Editing a nanobody against a cyanobacterial BON domain-containing protein

The site on this BON domain-containing protein from Cyanophyceae posed a problem of mixed chemistry. Its helices and adjoining loops presented small and aliphatic residues alongside a histidine, a few neutral polar groups and several acids. A binder had to cover the nonpolar surface without leaving polar groups cut off from both water and a hydrogen-bonding partner.

Target sequence, possibly a single domain of the protein: MTYSLLNTIPPERIGLNGEYDHSGLAKRVSQAFQAHFSIQDLEGLRVKQRGKVVILMGNVRSSELLNQLKTIALGIEGAINVETYGIRFR

Starting nanobody (VHH): QVQLQESGGGLVQAGGSLRLSCAASGNISSLFGVGWYRQAPGKERELVASIFRSGRTNYADSVKGRFTISRDNAKNTVYLQMNSLKPEDTAVYYCAALKLGVIGRPGSRPGLWDYWGQGTQVTVSS

In silico complex, binder last:
Amino acid sequence: MTYSLLNTIPPERIGLNGEYDHSGLAKRVSQAFQAHFSIQDLEGLRVKQRGKVVILMGNVRSSELLNQLKTIALGIEGAINVETYGIRFR
Amino acid sequence: QVQLQESGGGLVQAGGSLRLSCAASGNISSLFGVGWYRQAPGKERELVASIFRSGRTNYADSVKGRFTISRDNAKNTVYLQMNSLKPEDTAVYYCAALKLGVIGRPGSRPGLWDYWGQGTQVTVSS
Repeated sequence: MTYSLLNTIPPERIGLNGEYDHSGLAKRVSQAFQAHFSIQDLEGLRVKQRGKVVILMGNVRSSELLNQLKTIALGIEGAINVETYGIRFR
Repeated sequence: QVQLQESGGGLVQAGGSLRLSCAASGNISSLFGVGWYRQAPGKERELVASIFRSGRTNYADSVKGRFTISRDNAKNTVYLQMNSLKPEDTAVYYCAALKLGVIGRPGSRPGLWDYWGQGTQVTVSS
């Protein structure tokens, strides 16, 4: 990965410490989830990104929790949409 | 712990305007998001507008173009400017806030929002 001092980092590529990170949005979303929900609530959940789109995959205990996760993800800088097609309710 | 205090409610004629204020104890810029909800008699509480730390705002379809949510970090206050008020806007309006990193689990609190104000009545007469 290379960038010059004259370029700004796109919001979706801003890492946890402000550095360039190709997966920065997904990591910042995961950090927000870990700050708000218990380890048990997040067990089996994976967070990915495709550009500015957050992708939630895996297991979630209820549609209520999924709606909360989507709301938080959309509030993270750089996110424009959240896809949940890969979620199973367990 | 964050305390929220709503103000600015009251009686107004249809077509009028009101500005609601939600004052927070502590630094409002540290909140992930602030939302305004309303509850009319016999109805469930519904989201009216929200503003996130990222600057993203959301509005219910019923208030788009009439209501504007804004944040003043220096005054630790979130505002809801309500224009072109209609009788169906009559409700108790509640401010709610979400602060990430608070030790608390979804099972220990209802819904998404961690803190709620006591509400302020808005009554729109025809």

Residues were numbered sequentially along each chain, with no antibody numbering scheme. Structures and outcomes were computed, not measured, with each effect taken from a comparison of modelled interfaces. Each step edited the best design so far, called the parent.

In the starting model, all three of the binder's complementarity-determining regions (CDRs) met the target. Phe32 of CDR1 lay against target Ile72, Gly75 and Ile76. From CDR2, Phe52 covered target Thr71 and Gly75, Ser54 hydrogen-bonded to the backbone of that glycine, and Arg56 leaned on target Leu74. From CDR3, Leu100 sat against target Ala32 and His36, and Leu112 against target Gln68, Thr71 and Ile72. The same loop supplied a backbone-to-backbone hydrogen bond from Gly101 to target Ala35, and a hydrogen bond from Arg109 to target His36.

1. F32V was predicted to destabilize the complex. In the parent, this CDR1 ring spanned target Ile72, Gly75 and Ile76, a nonpolar patch at the end of a helix. Valine is also hydrophobic, but it is shorter and branches close to the backbone, so it probably could not cover the same surface. The variant had no reliable placement on the target from which to read new contacts, and the parent was retained.

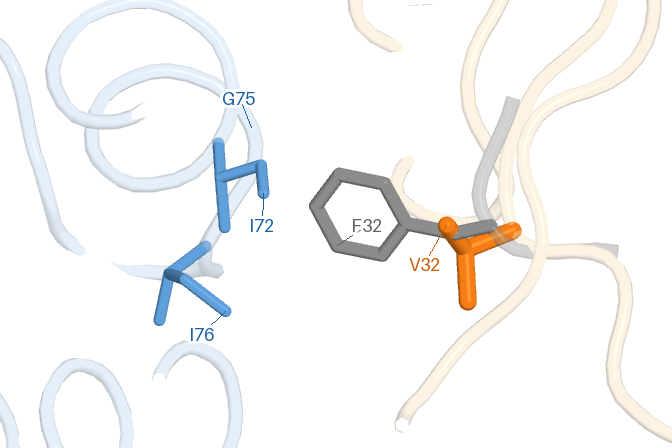
F32V is overlaid on the parent's pose, with the old side chain in gray, the new one in orange and target Ile72, Gly75 and Ile76 in blue. Here and below, any dashes link polar atoms that lie close in one sampled model; the discussion ignores those that don't recur across predictions.

2. G111L made the nanobody less likely to bind, by the model. Gly111, next to Leu112 in CDR3, had only grazed target Gln68, and with leucine there the binding geometry became uncertain. Little direct contact was at stake, so the cost may have come from added bulk near the target helix or from losing a backbone shape that glycine allows. The edit was dropped.

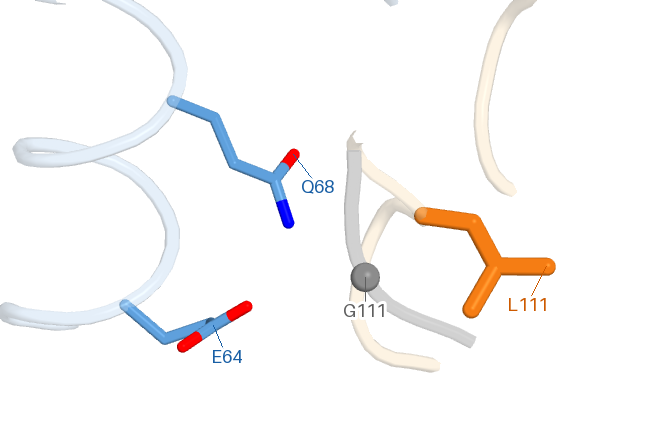
G111L is shown on the parent's pose, with target Glu64 and Gln68.

3. I103K was predicted to stabilize the complex. Neither the old isoleucine nor the new lysine held a persistent contact with the target from this CDR3 position, so the contacts did not explain the gain. Lysine generally suits an exposed loop better than isoleucine, and its charge might have complemented the acids around the site. This variant became the parent.

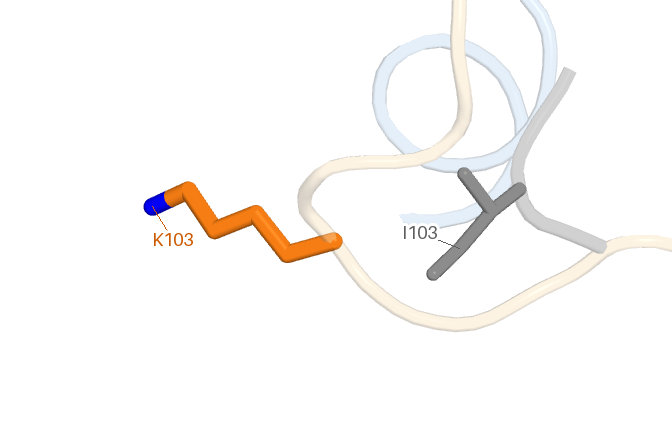
I103K is shown with the old binder laid onto the new pose and no target residue near enough to draw.

4. G101L/L112S left the design far less likely to bind, by the model. In the parent's CDR3, Gly101 lightly touched target Ala35, while Leu112 rested on target Gln68, Thr71 and Ile72. The variant could not be placed with confidence. Serine would have withdrawn nonpolar cover from the helix, and leucine at 101 could have crowded a close backbone approach, but this step could not separate the two effects. Neither edit was kept.

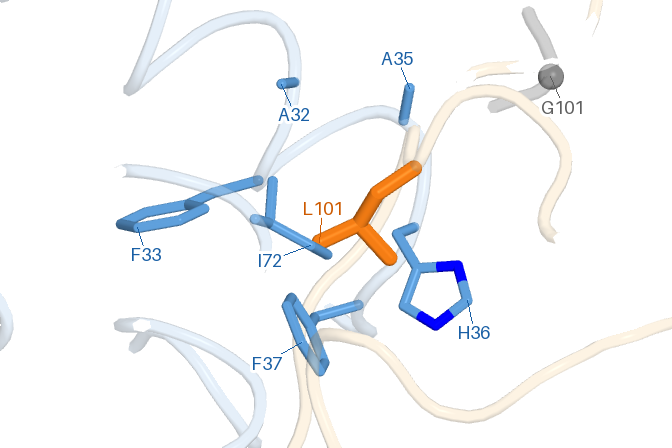
G101L is overlaid on the parent's pose among target Ala32, Phe33, Ala35, His36, Phe37 and Ile72.

5. P106A/P110E/D114S made binding more likely, by the model. All three positions lay in CDR3. The prolines had made no lasting target contact, Asp114 had only brushed target His36, and none of the replacements engaged the target steadily. The new contact appeared elsewhere, as binder Lys103 settled against target His36. Removing two prolines and relocating a negative charge may have let the loop adjust, although no single edit could be credited. All three were carried forward with I103K.

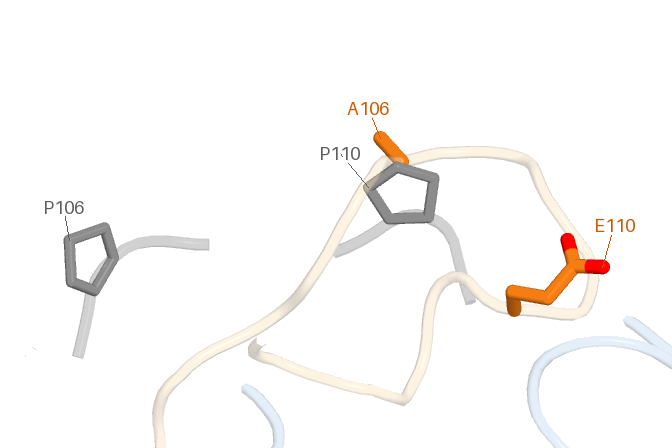
P106A and P110E are shown with the old binder laid onto the new pose and no target residue within drawing range.

6. W113Y was predicted to destabilize the complex severely. Trp113 of CDR3 had no regular contact with the target, yet the tyrosine variant lacked a dependable bound arrangement. Lost target contacts therefore could not account for the result. One possibility was that the large indole ring supported the loop from within the nanobody, positioning neighbouring Leu112 in a way the smaller phenol could not. The parent kept its tryptophan.

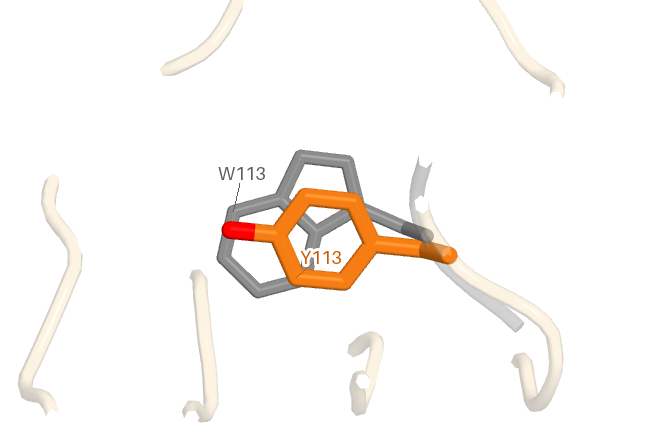
W113Y is shown in close-up, with no target residue close enough to appear.

7. With F52S/V102A, the nanobody was much less likely to bind, by the model. Phe52 in CDR2 had lain over target Thr71 and Gly75, whereas Val102 in CDR3 had made only glancing contact with target His36. Glycine leaves the helix backbone exposed, offering a flat surface that suits an aromatic ring and that serine could hardly cover. Loss of the ring was thus the more obvious suspect, but the edits came together and the variant gave no trustworthy geometry. Both were discarded.

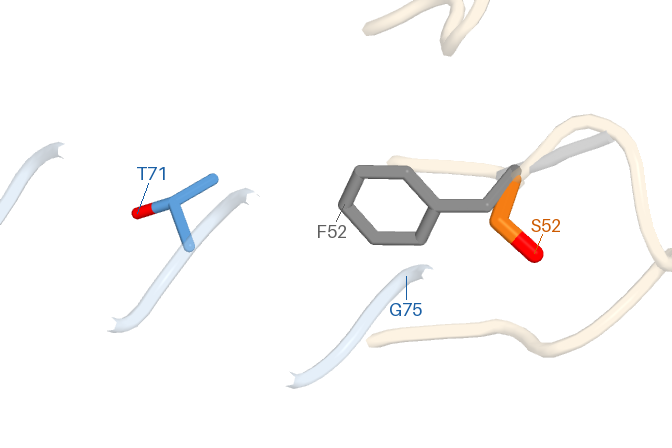
F52S is superimposed on the parent's pose beside target Thr71 and Gly75.

8. G101L, now on its own, was predicted to destabilize the complex strongly. In this parent, the backbone of binder Gly101 hydrogen-bonded to target His36, and after the edit the model could not settle on a bound position. A leucine side chain plausibly blocked the close approach that the bond required, or changed the turn of the loop. This edit might therefore have been enough to cause the loss in step 4, though the parent had since changed and the effect of L112S remained unknown. Glycine stayed.

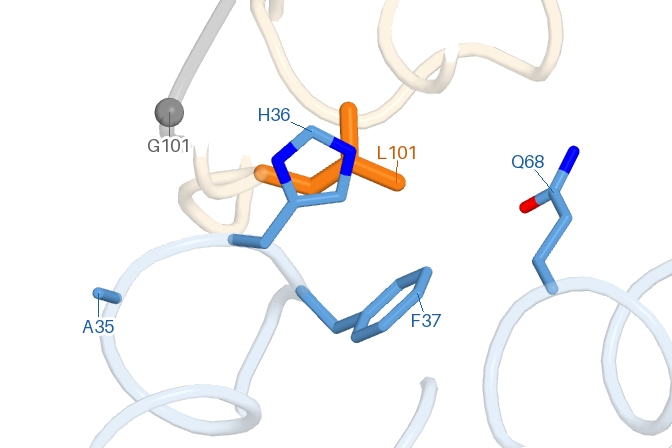
G101L is laid onto the parent's pose with target Ala35, His36, Phe37 and Gln68.

9. F52H made binding far less likely, by the model. The parent's contact between binder Phe52 and target Thr71 and Gly75 gave way to a complex of uncertain geometry. Histidine preserved a flat ring, but a smaller and more polar one that is costlier to remove from water. This single edit suggested that the patch needed the size and hydrophobicity of phenylalanine, a reading consistent with the serine variant in step 7. The parent was unchanged.

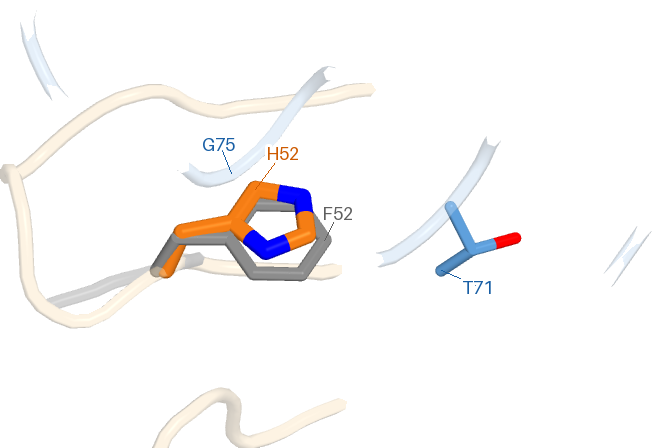
F52H is shown on the parent's pose next to target Thr71 and Gly75.

10. S108A left the predicted stability of the complex about the same. Serine at this CDR3 position had skimmed target Glu64, and so did alanine. The hydroxyl apparently contributed little at the rim of the interface, where water could probably satisfy the acid equally well. With no clear gain, the edit was not carried forward.

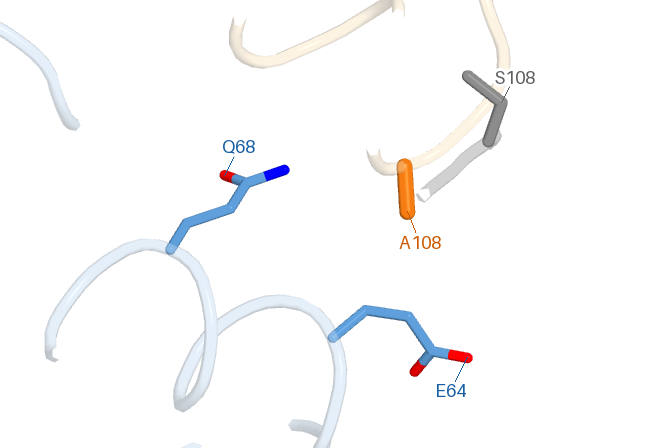
S108A is shown with target Glu64 and Gln68.

11. F52H/G107Y was predicted to destabilize the complex greatly. Binder Phe52 had covered target Thr71 and Gly75, and Gly107 in CDR3 had only just reached target Glu64. No reliable contacts could be assigned to either replacement. Since F52H alone had caused a large loss from the same parent, the tyrosine evidently did not rescue it, but its own effect could not be judged. The pair was set aside.

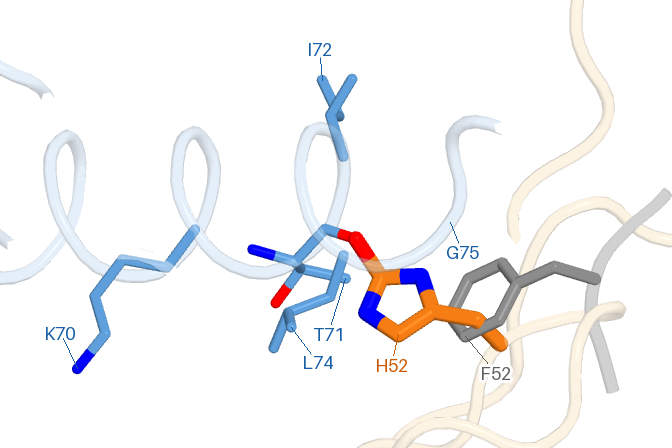
F52H is shown with target Lys70, Thr71, Ile72, Leu74 and Gly75.

12. F32G/L98Q produced a design much less likely to bind, by the model. Glycine removed the entire CDR1 side chain that had lain against target Ile72, Gly75 and Ile76. Glutamine put a polar amide at the base of CDR3, where Leu98 had been in marginal contact with target His36 and Ile72. The variant had no well-defined place on the target. The result agreed with the need for a large side chain inferred in step 1, although either edit could have contributed, and neither was retained.

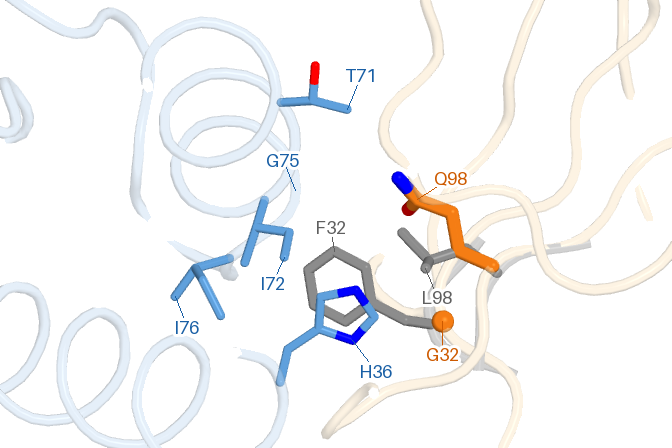
F32G/L98Q is overlaid on the parent's pose with target His36, Thr71, Ile72, Gly75 and Ile76.

13. G101Y was predicted to destabilize the complex by a wide margin. The parent's hydrogen bond from the Gly101 backbone to target His36 was again at stake, and again the variant could not be positioned reliably. An aliphatic and an aromatic side chain had now both fared badly here, which pointed to a lack of room or a need for glycine's backbone freedom. The edit was rejected.

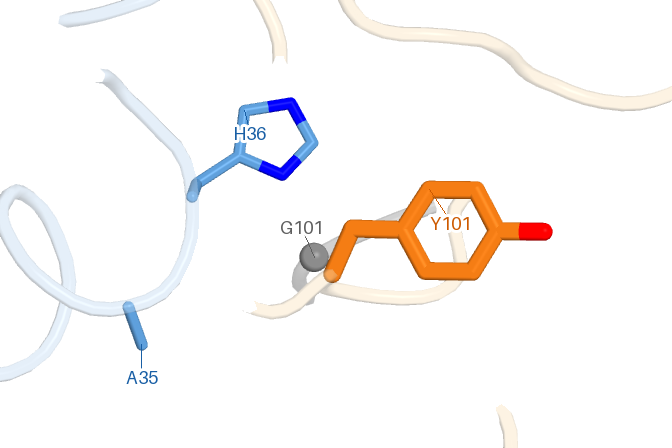
G101Y is shown beside target Ala35 and His36.

14. After F52L/S54T/L98E, binding was far less likely, by the model. In the parent, binder Phe52 lay on target Thr71 and Gly75, and binder Ser54 hydrogen-bonded to the Gly75 backbone while resting against target Glu77. Binder Leu98 lightly met target His36 and Ile72. Leucine at 52 lacked a flat face, threonine added a methyl beside a hydrogen bond, and glutamate brought charge near a nonpolar surface. Any of these could have hurt, and the variant's uncertain geometry did not distinguish them. The parent stood.

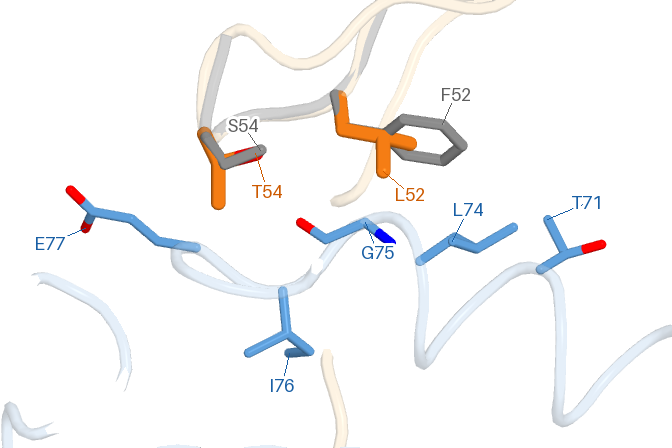
F52L and S54T are shown on the parent's pose with target Thr71, Leu74, Gly75, Ile76 and Glu77.

15. G33A was predicted to stabilize the complex. Neither glycine nor alanine at this CDR1 position kept a contact with the target, and the hydrogen bond from binder Ser54 to the backbone of target Gly75 was lost. The contacts thus offered no explanation for the gain. The added methyl may have steadied the backbone beside binder Phe32 or filled a small space within the nanobody. The edit joined the parent.

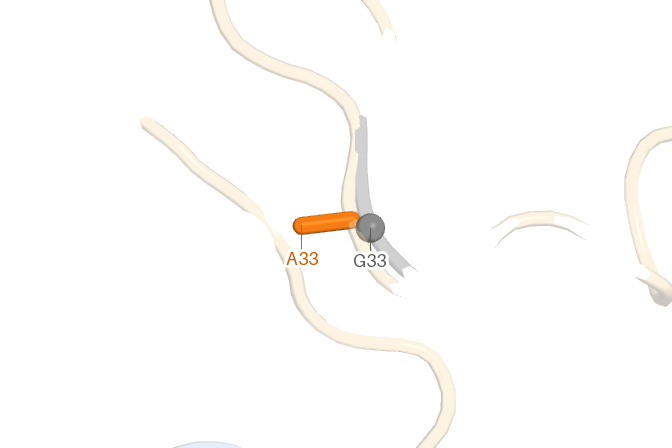
G33A is shown in close-up, with no target residue near enough to include.

16. R105N/R109P made the nanobody more likely to bind, by the model. In CDR3, Arg105 had no sustained target contact, and Arg109, which began the run bonded to target His36, by now only grazed target Glu64. Neither replacement engaged the target steadily, but binder Ser54 regained its hydrogen bond to the backbone of target Gly75. Proline may have restrained the loop in a useful shape, or shedding two positive charges may have helped. The edits were not tested separately, and both were kept.

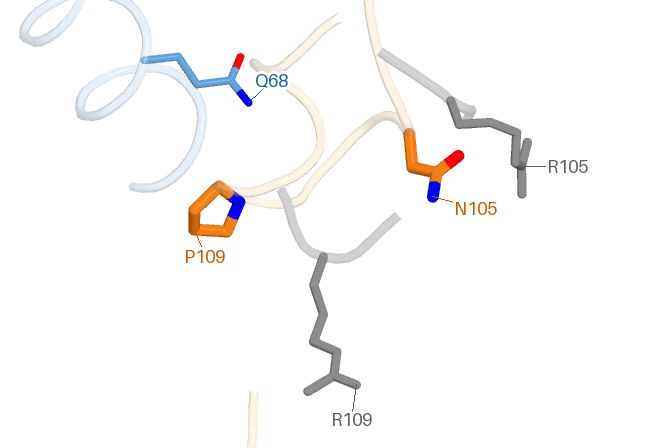
R105N/R109P is shown with the old binder laid onto the new pose, alongside target Gln68.

The design from step 16 was the best overall and, by the model, far more likely to bind than the starting nanobody. It carried G33A/I103K/R105N/P106A/R109P/P110E/D114S, and its interface was predicted with confidence.

Final nanobody: QVQLQESGGGLVQAGGSLRLSCAASGNISSLFAVGWYRQAPGKERELVASIFRSGRTNYADSVKGRFTISRDNAKNTVYLQMNSLKPEDTAVYYCAALKLGVKGNAGSPEGLWSYWGQGTQVTVSS

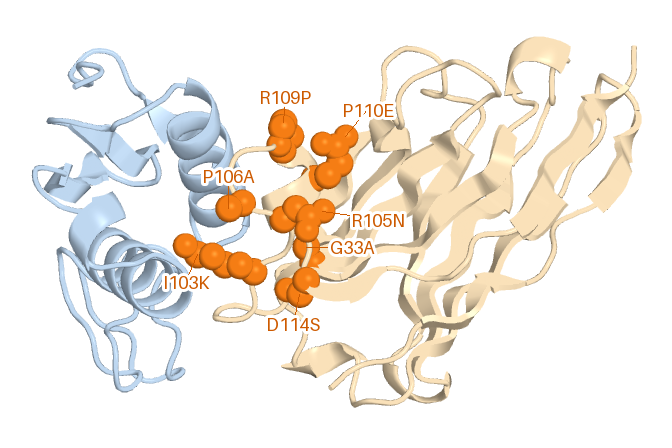
The whole final complex is shown with the target in pale blue, the binder in pale orange and the side chains that differ from the start as orange spheres.

The predictions favored a binder that laid hydrophobic side chains along the target surface from Gln68 to Ile76. Binder Phe32 covered target Ile72, Gly75 and Ile76, binder Phe52 covered target Thr71 and Gly75, and every variant that replaced either ring fared worse. Binder Leu112 lay along target Gln68, Thr71 and Ile72, while binder Leu100 bridged target Ala32, His36 and Ile72. At the edge, the small polar Ser54 of the binder bonded to the target Gly75 backbone, and binder Arg56 leaned on target Leu74. The case for these last four residues rested on their modelled contacts, since none was edited alone.

Near target Ala35 and His36, the predictions favored glycine at binder position 101, whose backbone hydrogen-bonded to both. They also favored lysine at binder position 103, which in the final model lay against target His36 and Phe37 and formed a salt bridge with target Asp41, contacts it had lacked when first introduced. The changes to avoid were smaller or more polar replacements for the two phenylalanines, bulky side chains at binder Gly101 or Gly111, and tyrosine in place of binder Trp113. Every predicted gain came from editing positions with little or no target contact at the time, mostly in CDR3, while the hydrophobic contacts and the close backbone approach were left in place.